# Fitting an antibody to a GH36 C-terminal domain

How do you cover exposed aromatic and aliphatic side chains without stranding the charges and backbone groups beside them? That was the problem posed by this site on a GH36 C-terminal domain-containing protein from Lactiplantibacillus. All structures and binding effects here came from computation, not experiment.

Target sequence: MIKYQQLKSTFIKAHFYRLPTTRHVVAWLLVTADKKQAICCYLNGLNSAVKTQHPLPLHYLDAELTYSDSSGNSYTGHQLNTMGIPLKPTNADFTSQLIYLRQS

Starting antibody Fv: VH: EVQLVQSGAEVKKPGESLKISCKASGYTYDDLFIGWVRQMPGKGLEWMGIIFRPIDLPRYSPSFQGQVTISADKSISTAYLQWSSLKASDTAMYYCARLDLYSGSLDYWGQGTLVTVSS VL: DIQMTQSPSSLSASVGDRVTITCQASQDINDRLNWYQQKPGKAPKLLIYDADKLATGVPSRFSGSGSGTDFTLTISSLQPEDIATYYCQQSDYGNRITFGQGTKVEIK

Numbering runs sequentially along each chain, and binder residues are marked heavy or light.

## 1. Heavy D31E + I50Y + R59K + light N95D

Heavy Arg59 hydrogen-bonded to the backbone of target Ile12 and Ala14 and lay against Lys13 and Phe16. Light Asn95 contacted target Ala14 through Phe16, while heavy Asp31 and Ile50 had no steady partners.

Applied to the starting binder, these swaps were predicted to be neutral and were not kept. Heavy Tyr50 reached target Phe16, but heavy Lys59 retained only the hydrogen bonds and light Asp95 made little contact. Gains and losses may have cancelled.

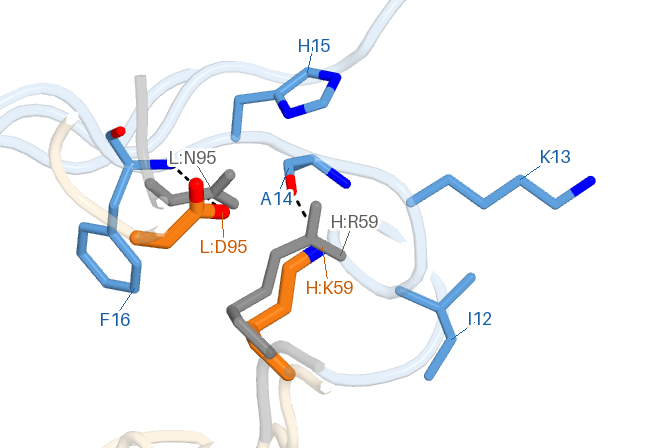
Heavy R59K and light N95D beside target Ile12 through Phe16, with old side chains gray, new ones orange and target residues blue. Only one of the repeated predictions is pictured each time, with dashes for its possible hydrogen bonds; some don't hold up in repeat predictions, and the text doesn't count them.

## 2. Heavy Y29F + D31M + F33T + D56Y

Heavy Tyr29 touched target Phe94, heavy Phe33 covered target Phe16 and Trp28, and heavy Asp56 formed a salt bridge with target Lys8. Heavy Asp31 had no regular contact.

With these swaps, predicted binding weakened sharply. No reliable pose emerged, so the loss of an aromatic ring and a charge pair was only a plausible cause.

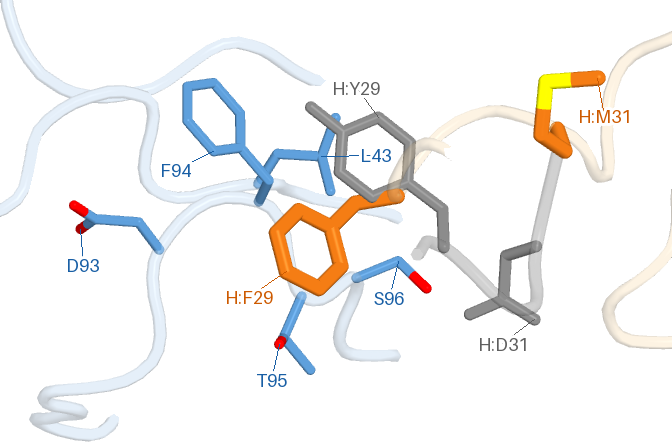
Heavy Y29F + D31M, laid onto the earlier design's pose, near target Leu43, Phe94 and Ser96.

## 3. Heavy L57A + R59P + L99Y + L101T

Heavy Leu57 rested on target Phe11 and Ile12, near the backbone held by heavy Arg59. Heavy Leu99 and Leu101 both met target Trp28, the latter also reaching Leu43.

This variant was one to drop, predicted to bind far worse. Its placement was uncertain, though trimming two leucines and removing the arginine's hydrogen-bond donors could both have hurt.

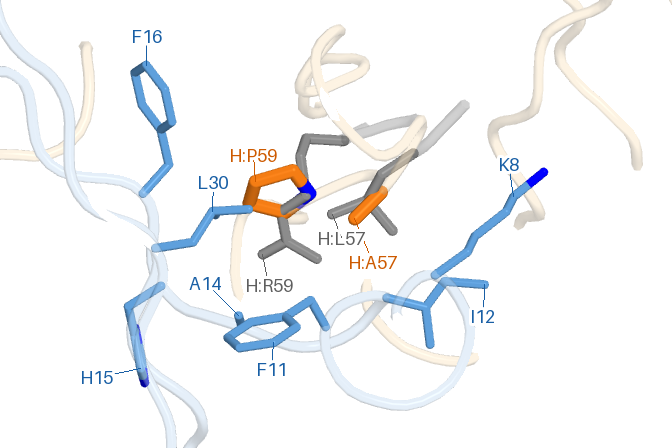
Heavy R59P + L57A near target Phe11, Ile12, Ala14 and Phe16.

## 4. Heavy Y29A + F33T + D56S + Y102F

Heavy Tyr102 leaned on target Val26. The other three residues supplied the contacts with target Phe94, Phe16, Trp28 and Lys8 described in variant 2.

The set was predicted to be strongly detrimental and gave no dependable pose. Heavy F33T had now appeared in two large losses, which made it a suspect, but heavy positions 29 and 56 also changed both times.

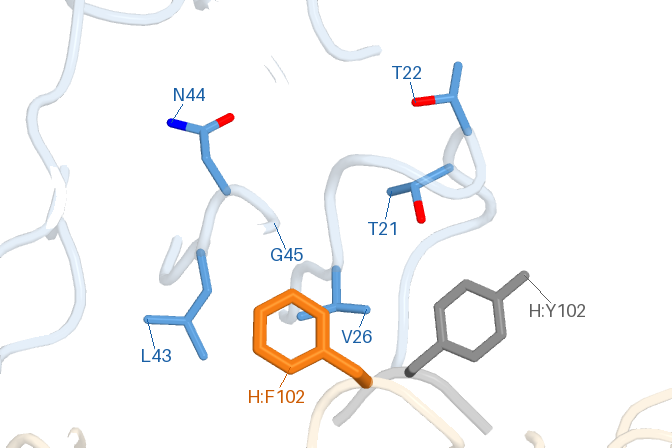
Heavy Y102F near target Thr21, Val26 and Leu43.

## 5. Light Y93G + N95V

Light Tyr93 had no lasting contact, whereas light Asn95 hydrogen-bonded to the backbone of target Ala14 and Phe16.

With this pair, modelled binding improved, and it became the running best. Light Val95 sat against target Phe16 without those hydrogen bonds, and light Gly93 had no steady partner. Heavy Ile55 gained contact with target Phe11, and heavy Tyr102 a backbone hydrogen bond to target Arg18. Valine may have suited the aromatic surface, or glycine may have let the loop settle.

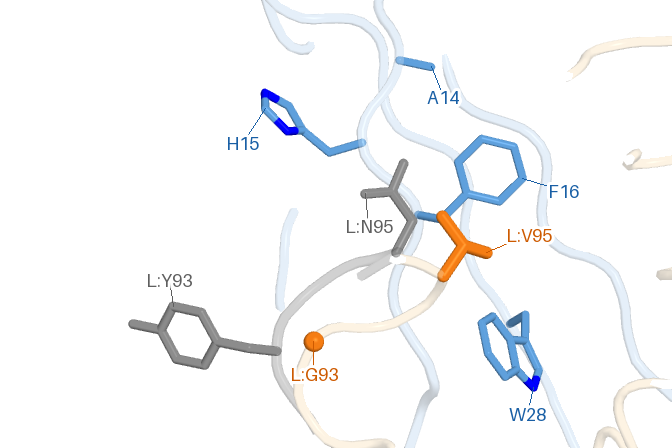
Light N95V + Y93G near target Ala14, His15, Phe16 and Trp28.

## 6. Heavy L99H

Heavy Leu99 lay against target Trp28.

The prediction was no gain, no loss, so leucine stayed. Heavy His99 also met target Trp28, and heavy Tyr29 picked up target Thr95. In this setting, the more polar ring could apparently stand in for leucine.

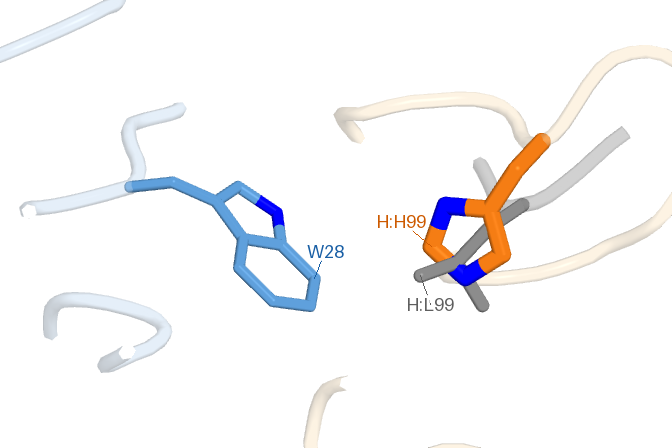
Heavy L99H beside target Trp28.

## 7. Heavy L32M + P58I + S103T + light D50S

Heavy Leu32 touched target Cys41 and Ser96, and heavy Pro58 grazed target Lys8. Target Arg18 had a backbone hydrogen bond with heavy Ser103 and a salt bridge with light Asp50.

Applied to the running best, the swaps were predicted to be very harmful. Serine cannot replace the aspartate's charge, but without a trustworthy pose the cause remained open.

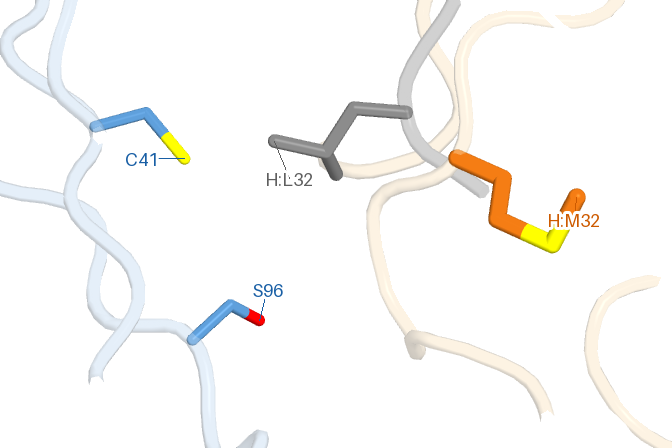
Heavy L32M beside target Cys41 and Ser96.

## 8. Heavy Y102E

Heavy Tyr102 contacted target Val26 and made a backbone hydrogen bond to target Arg18.

With glutamate, computed binding improved, and the swap was carried forward. Heavy Glu102 kept both interactions, so the contacts did not explain the gain. A negative charge in the neighborhood of target Arg18 may have helped, although no new salt bridge appeared.

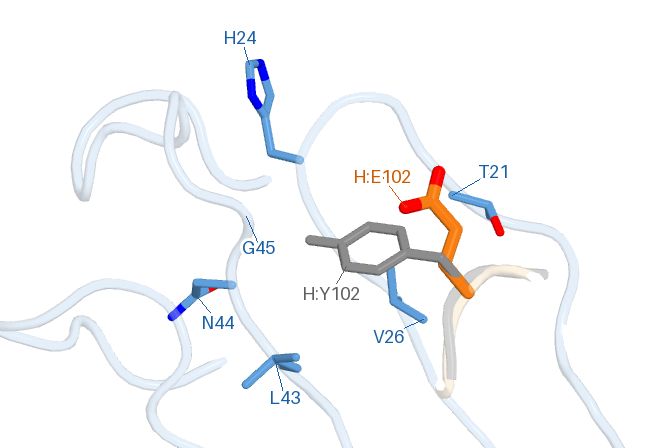
Heavy Y102E near target Thr21, His24, Val26 and Leu43.

## 9. Heavy D30E + L99G

Heavy Asp30 hydrogen-bonded to target Ser96, and heavy Leu99 covered target Trp28.

This variant was a drop, with much weaker predicted binding. Heavy Glu30 only brushed target Ser96, heavy Gly99 and Leu101 both lost target Trp28, and heavy Glu102 lost its bond to target Arg18. Glycine probably loosened CDR-H3, while the longer acid may have fitted poorly.

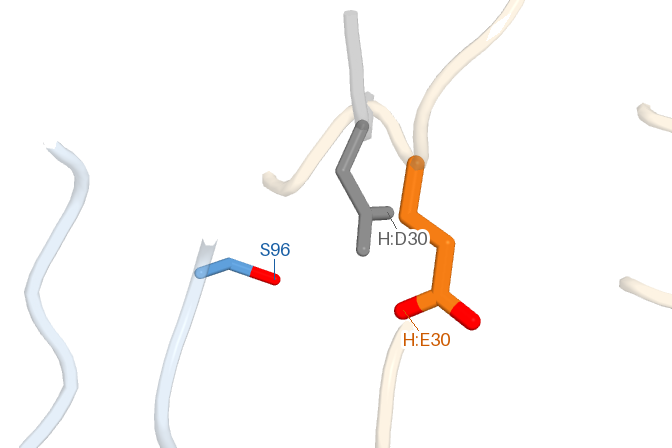
Heavy D30E beside target Ser96.

## 10. Heavy L101P + light R32F + A51D + R96G

Heavy Leu101 touched target Trp28 and Leu43, with a backbone hydrogen bond to the former. Light Arg32 put a positive charge close to target Arg18. Light Ala51 and Arg96 had no persistent contacts.

The combination was predicted to be beneficial and became the running best. Heavy Pro101 kept the hydrogen bond and nestled against target Val26 and Leu43, while light Phe32 merely skimmed target Arg18. Heavy Asp30 gained bonds to the backbone of target Phe94 and Ser96, though heavy Ile55 lost target Phe11 and Ile39. Reduced repulsion and a stiffer CDR-H3 were both plausible reasons, but neither was tested alone.

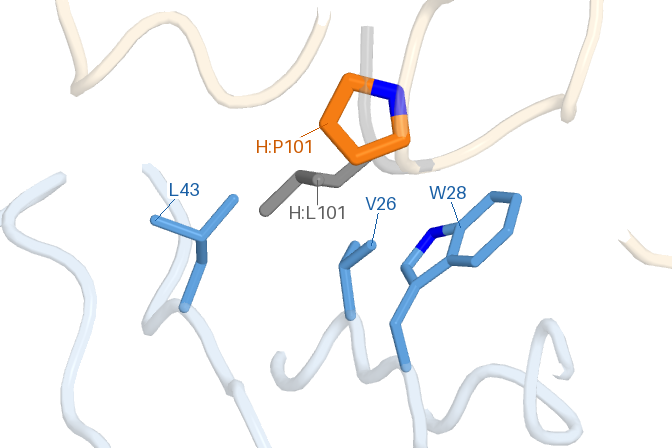
Heavy L101P among target Val26, Trp28 and Leu43.

## 11. Heavy I55P

Heavy Ile55 rested on Tyr4 in a target helix.

With proline, predicted binding fell steeply, and the complex could not be placed reliably. Proline removes a backbone NH and restricts the chain, so it may have distorted CDR-H2 as well as shortening its hydrophobic reach.

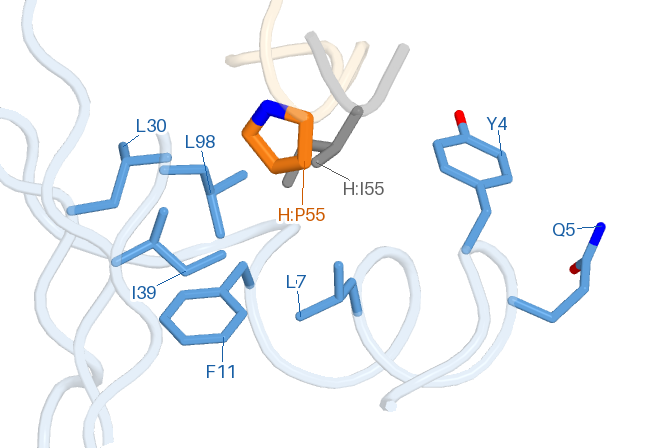
Heavy I55P near target Tyr4, Phe11 and Ile39.

## 12. Heavy L99H + light K53D

Heavy Leu99 still contacted target Trp28, while light Lys53 had no stable partner on the target.

The pair was one to discard, expected to bind far worse. Neither new residue held a contact, and heavy Pro101 lost target Val26 and its bond to target Trp28, suggesting that CDR-H3 had shifted.

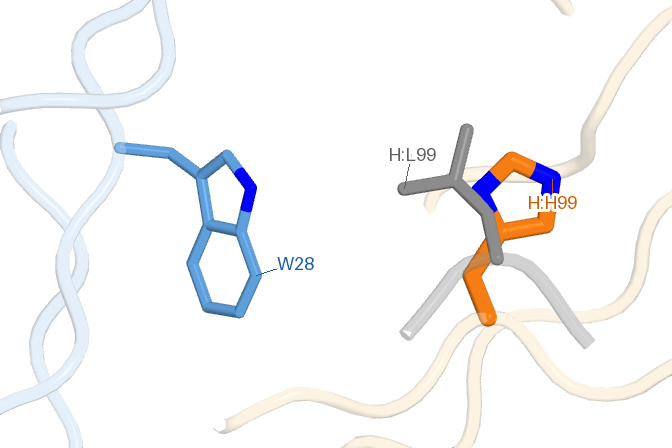
Heavy L99H and target Trp28.

## 13. Heavy L99H + light I29T

The same leucine on target Trp28 was swapped together with light Ile29, which made no consistent target contact.

These swaps were predicted to be highly detrimental. Heavy His99 kept target Trp28, and light Thr29 gained no contact. However, heavy Pro101 lost its hydrogen bond, and both heavy Ser103 and light Asp50 let go of target Arg18. Touching the tryptophan was apparently not enough.

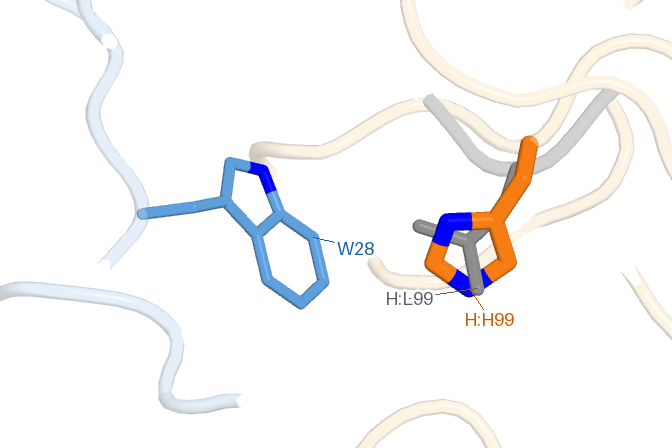
Heavy L99H next to target Trp28.

## 14. Heavy L99H

This time only heavy Leu99, against target Trp28, was changed.

With histidine alone, modelled binding weakened greatly. Heavy His99 had no steady contact, and light Gly93 lost a backbone bond with target Arg18, although heavy Asp56 gained a salt bridge to target Lys8. The same swap had been neutral in variant 6. The swaps kept since then, perhaps heavy L101P, seemed to have left the loop less able to accommodate it.

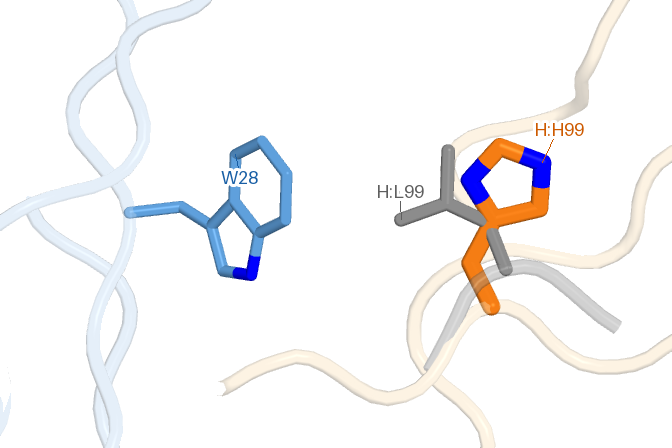
Heavy L99H shown with target Trp28.

## 15. Heavy Y29H + P54F + light D50E + G93D

Heavy Tyr29 met target Leu43 and Phe94, and heavy Pro54 met target Leu98. Light Asp50 and Gly93 held target Arg18 through a salt bridge and a backbone bond, respectively.

This variant was dropped, its predicted binding far worse. No credible pose showed why, but crowding by phenylalanine or disruption around target Arg18 could have contributed.

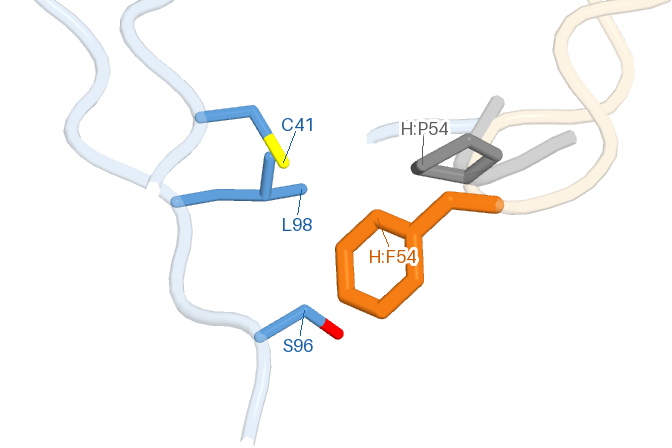
Heavy P54F near target Cys41, Ser96 and Leu98.

## The final design and what the target wants

Variant 10 was the overall best, predicted to bind far better than the start, with a confidently modelled interface. It carried heavy L101P + Y102E and light R32F + A51D + Y93G + N95V + R96G.

Final sequence: VH: EVQLVQSGAEVKKPGESLKISCKASGYTYDDLFIGWVRQMPGKGLEWMGIIFRPIDLPRYSPSFQGQVTISADKSISTAYLQWSSLKASDTAMYYCARLDPESGSLDYWGQGTLVTVSS VL: DIQMTQSPSSLSASVGDRVTITCQASQDINDFLNWYQQKPGKAPKLLIYDDDKLATGVPSRFSGSGSGTDFTLTISSLQPEDIATYYCQQSDGGVGITFGQGTKVEIK

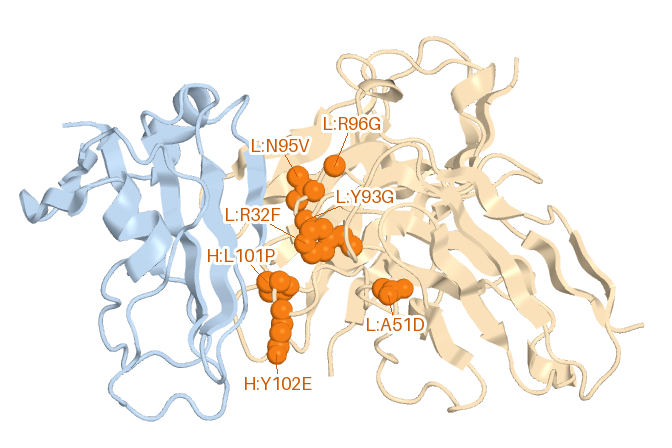
The final complex, with the target pale blue, the binder pale orange and side chains that differ from the start as orange spheres.

The predictions favored nonpolar cover for the target's strands. Heavy Phe33, Phe52 and Leu99 and light Val95 covered the patch around target Phe16 and Trp28, and heavy Pro101 met target Val26 and Leu43. Heavy Tyr29 and Leu32 also reached target Leu43, while aliphatic heavy Ile55 and Leu57 lay against the helical part of the site.

Among polar contacts, the favored design kept heavy Asp30 at target Ser96 and heavy Arg59 on the target backbone. Around target Arg18, it had acids at light 50 and heavy 102, no positive charge at light 32, and backbone bonds from heavy Ser103 and light Gly93.

The predictions argued most directly against proline at heavy 55 and, in the final background, histidine at heavy 99. They also disfavored shrinking heavy Phe33 or Leu99 and neutralizing light Asp50, though those warnings rested on combined swaps.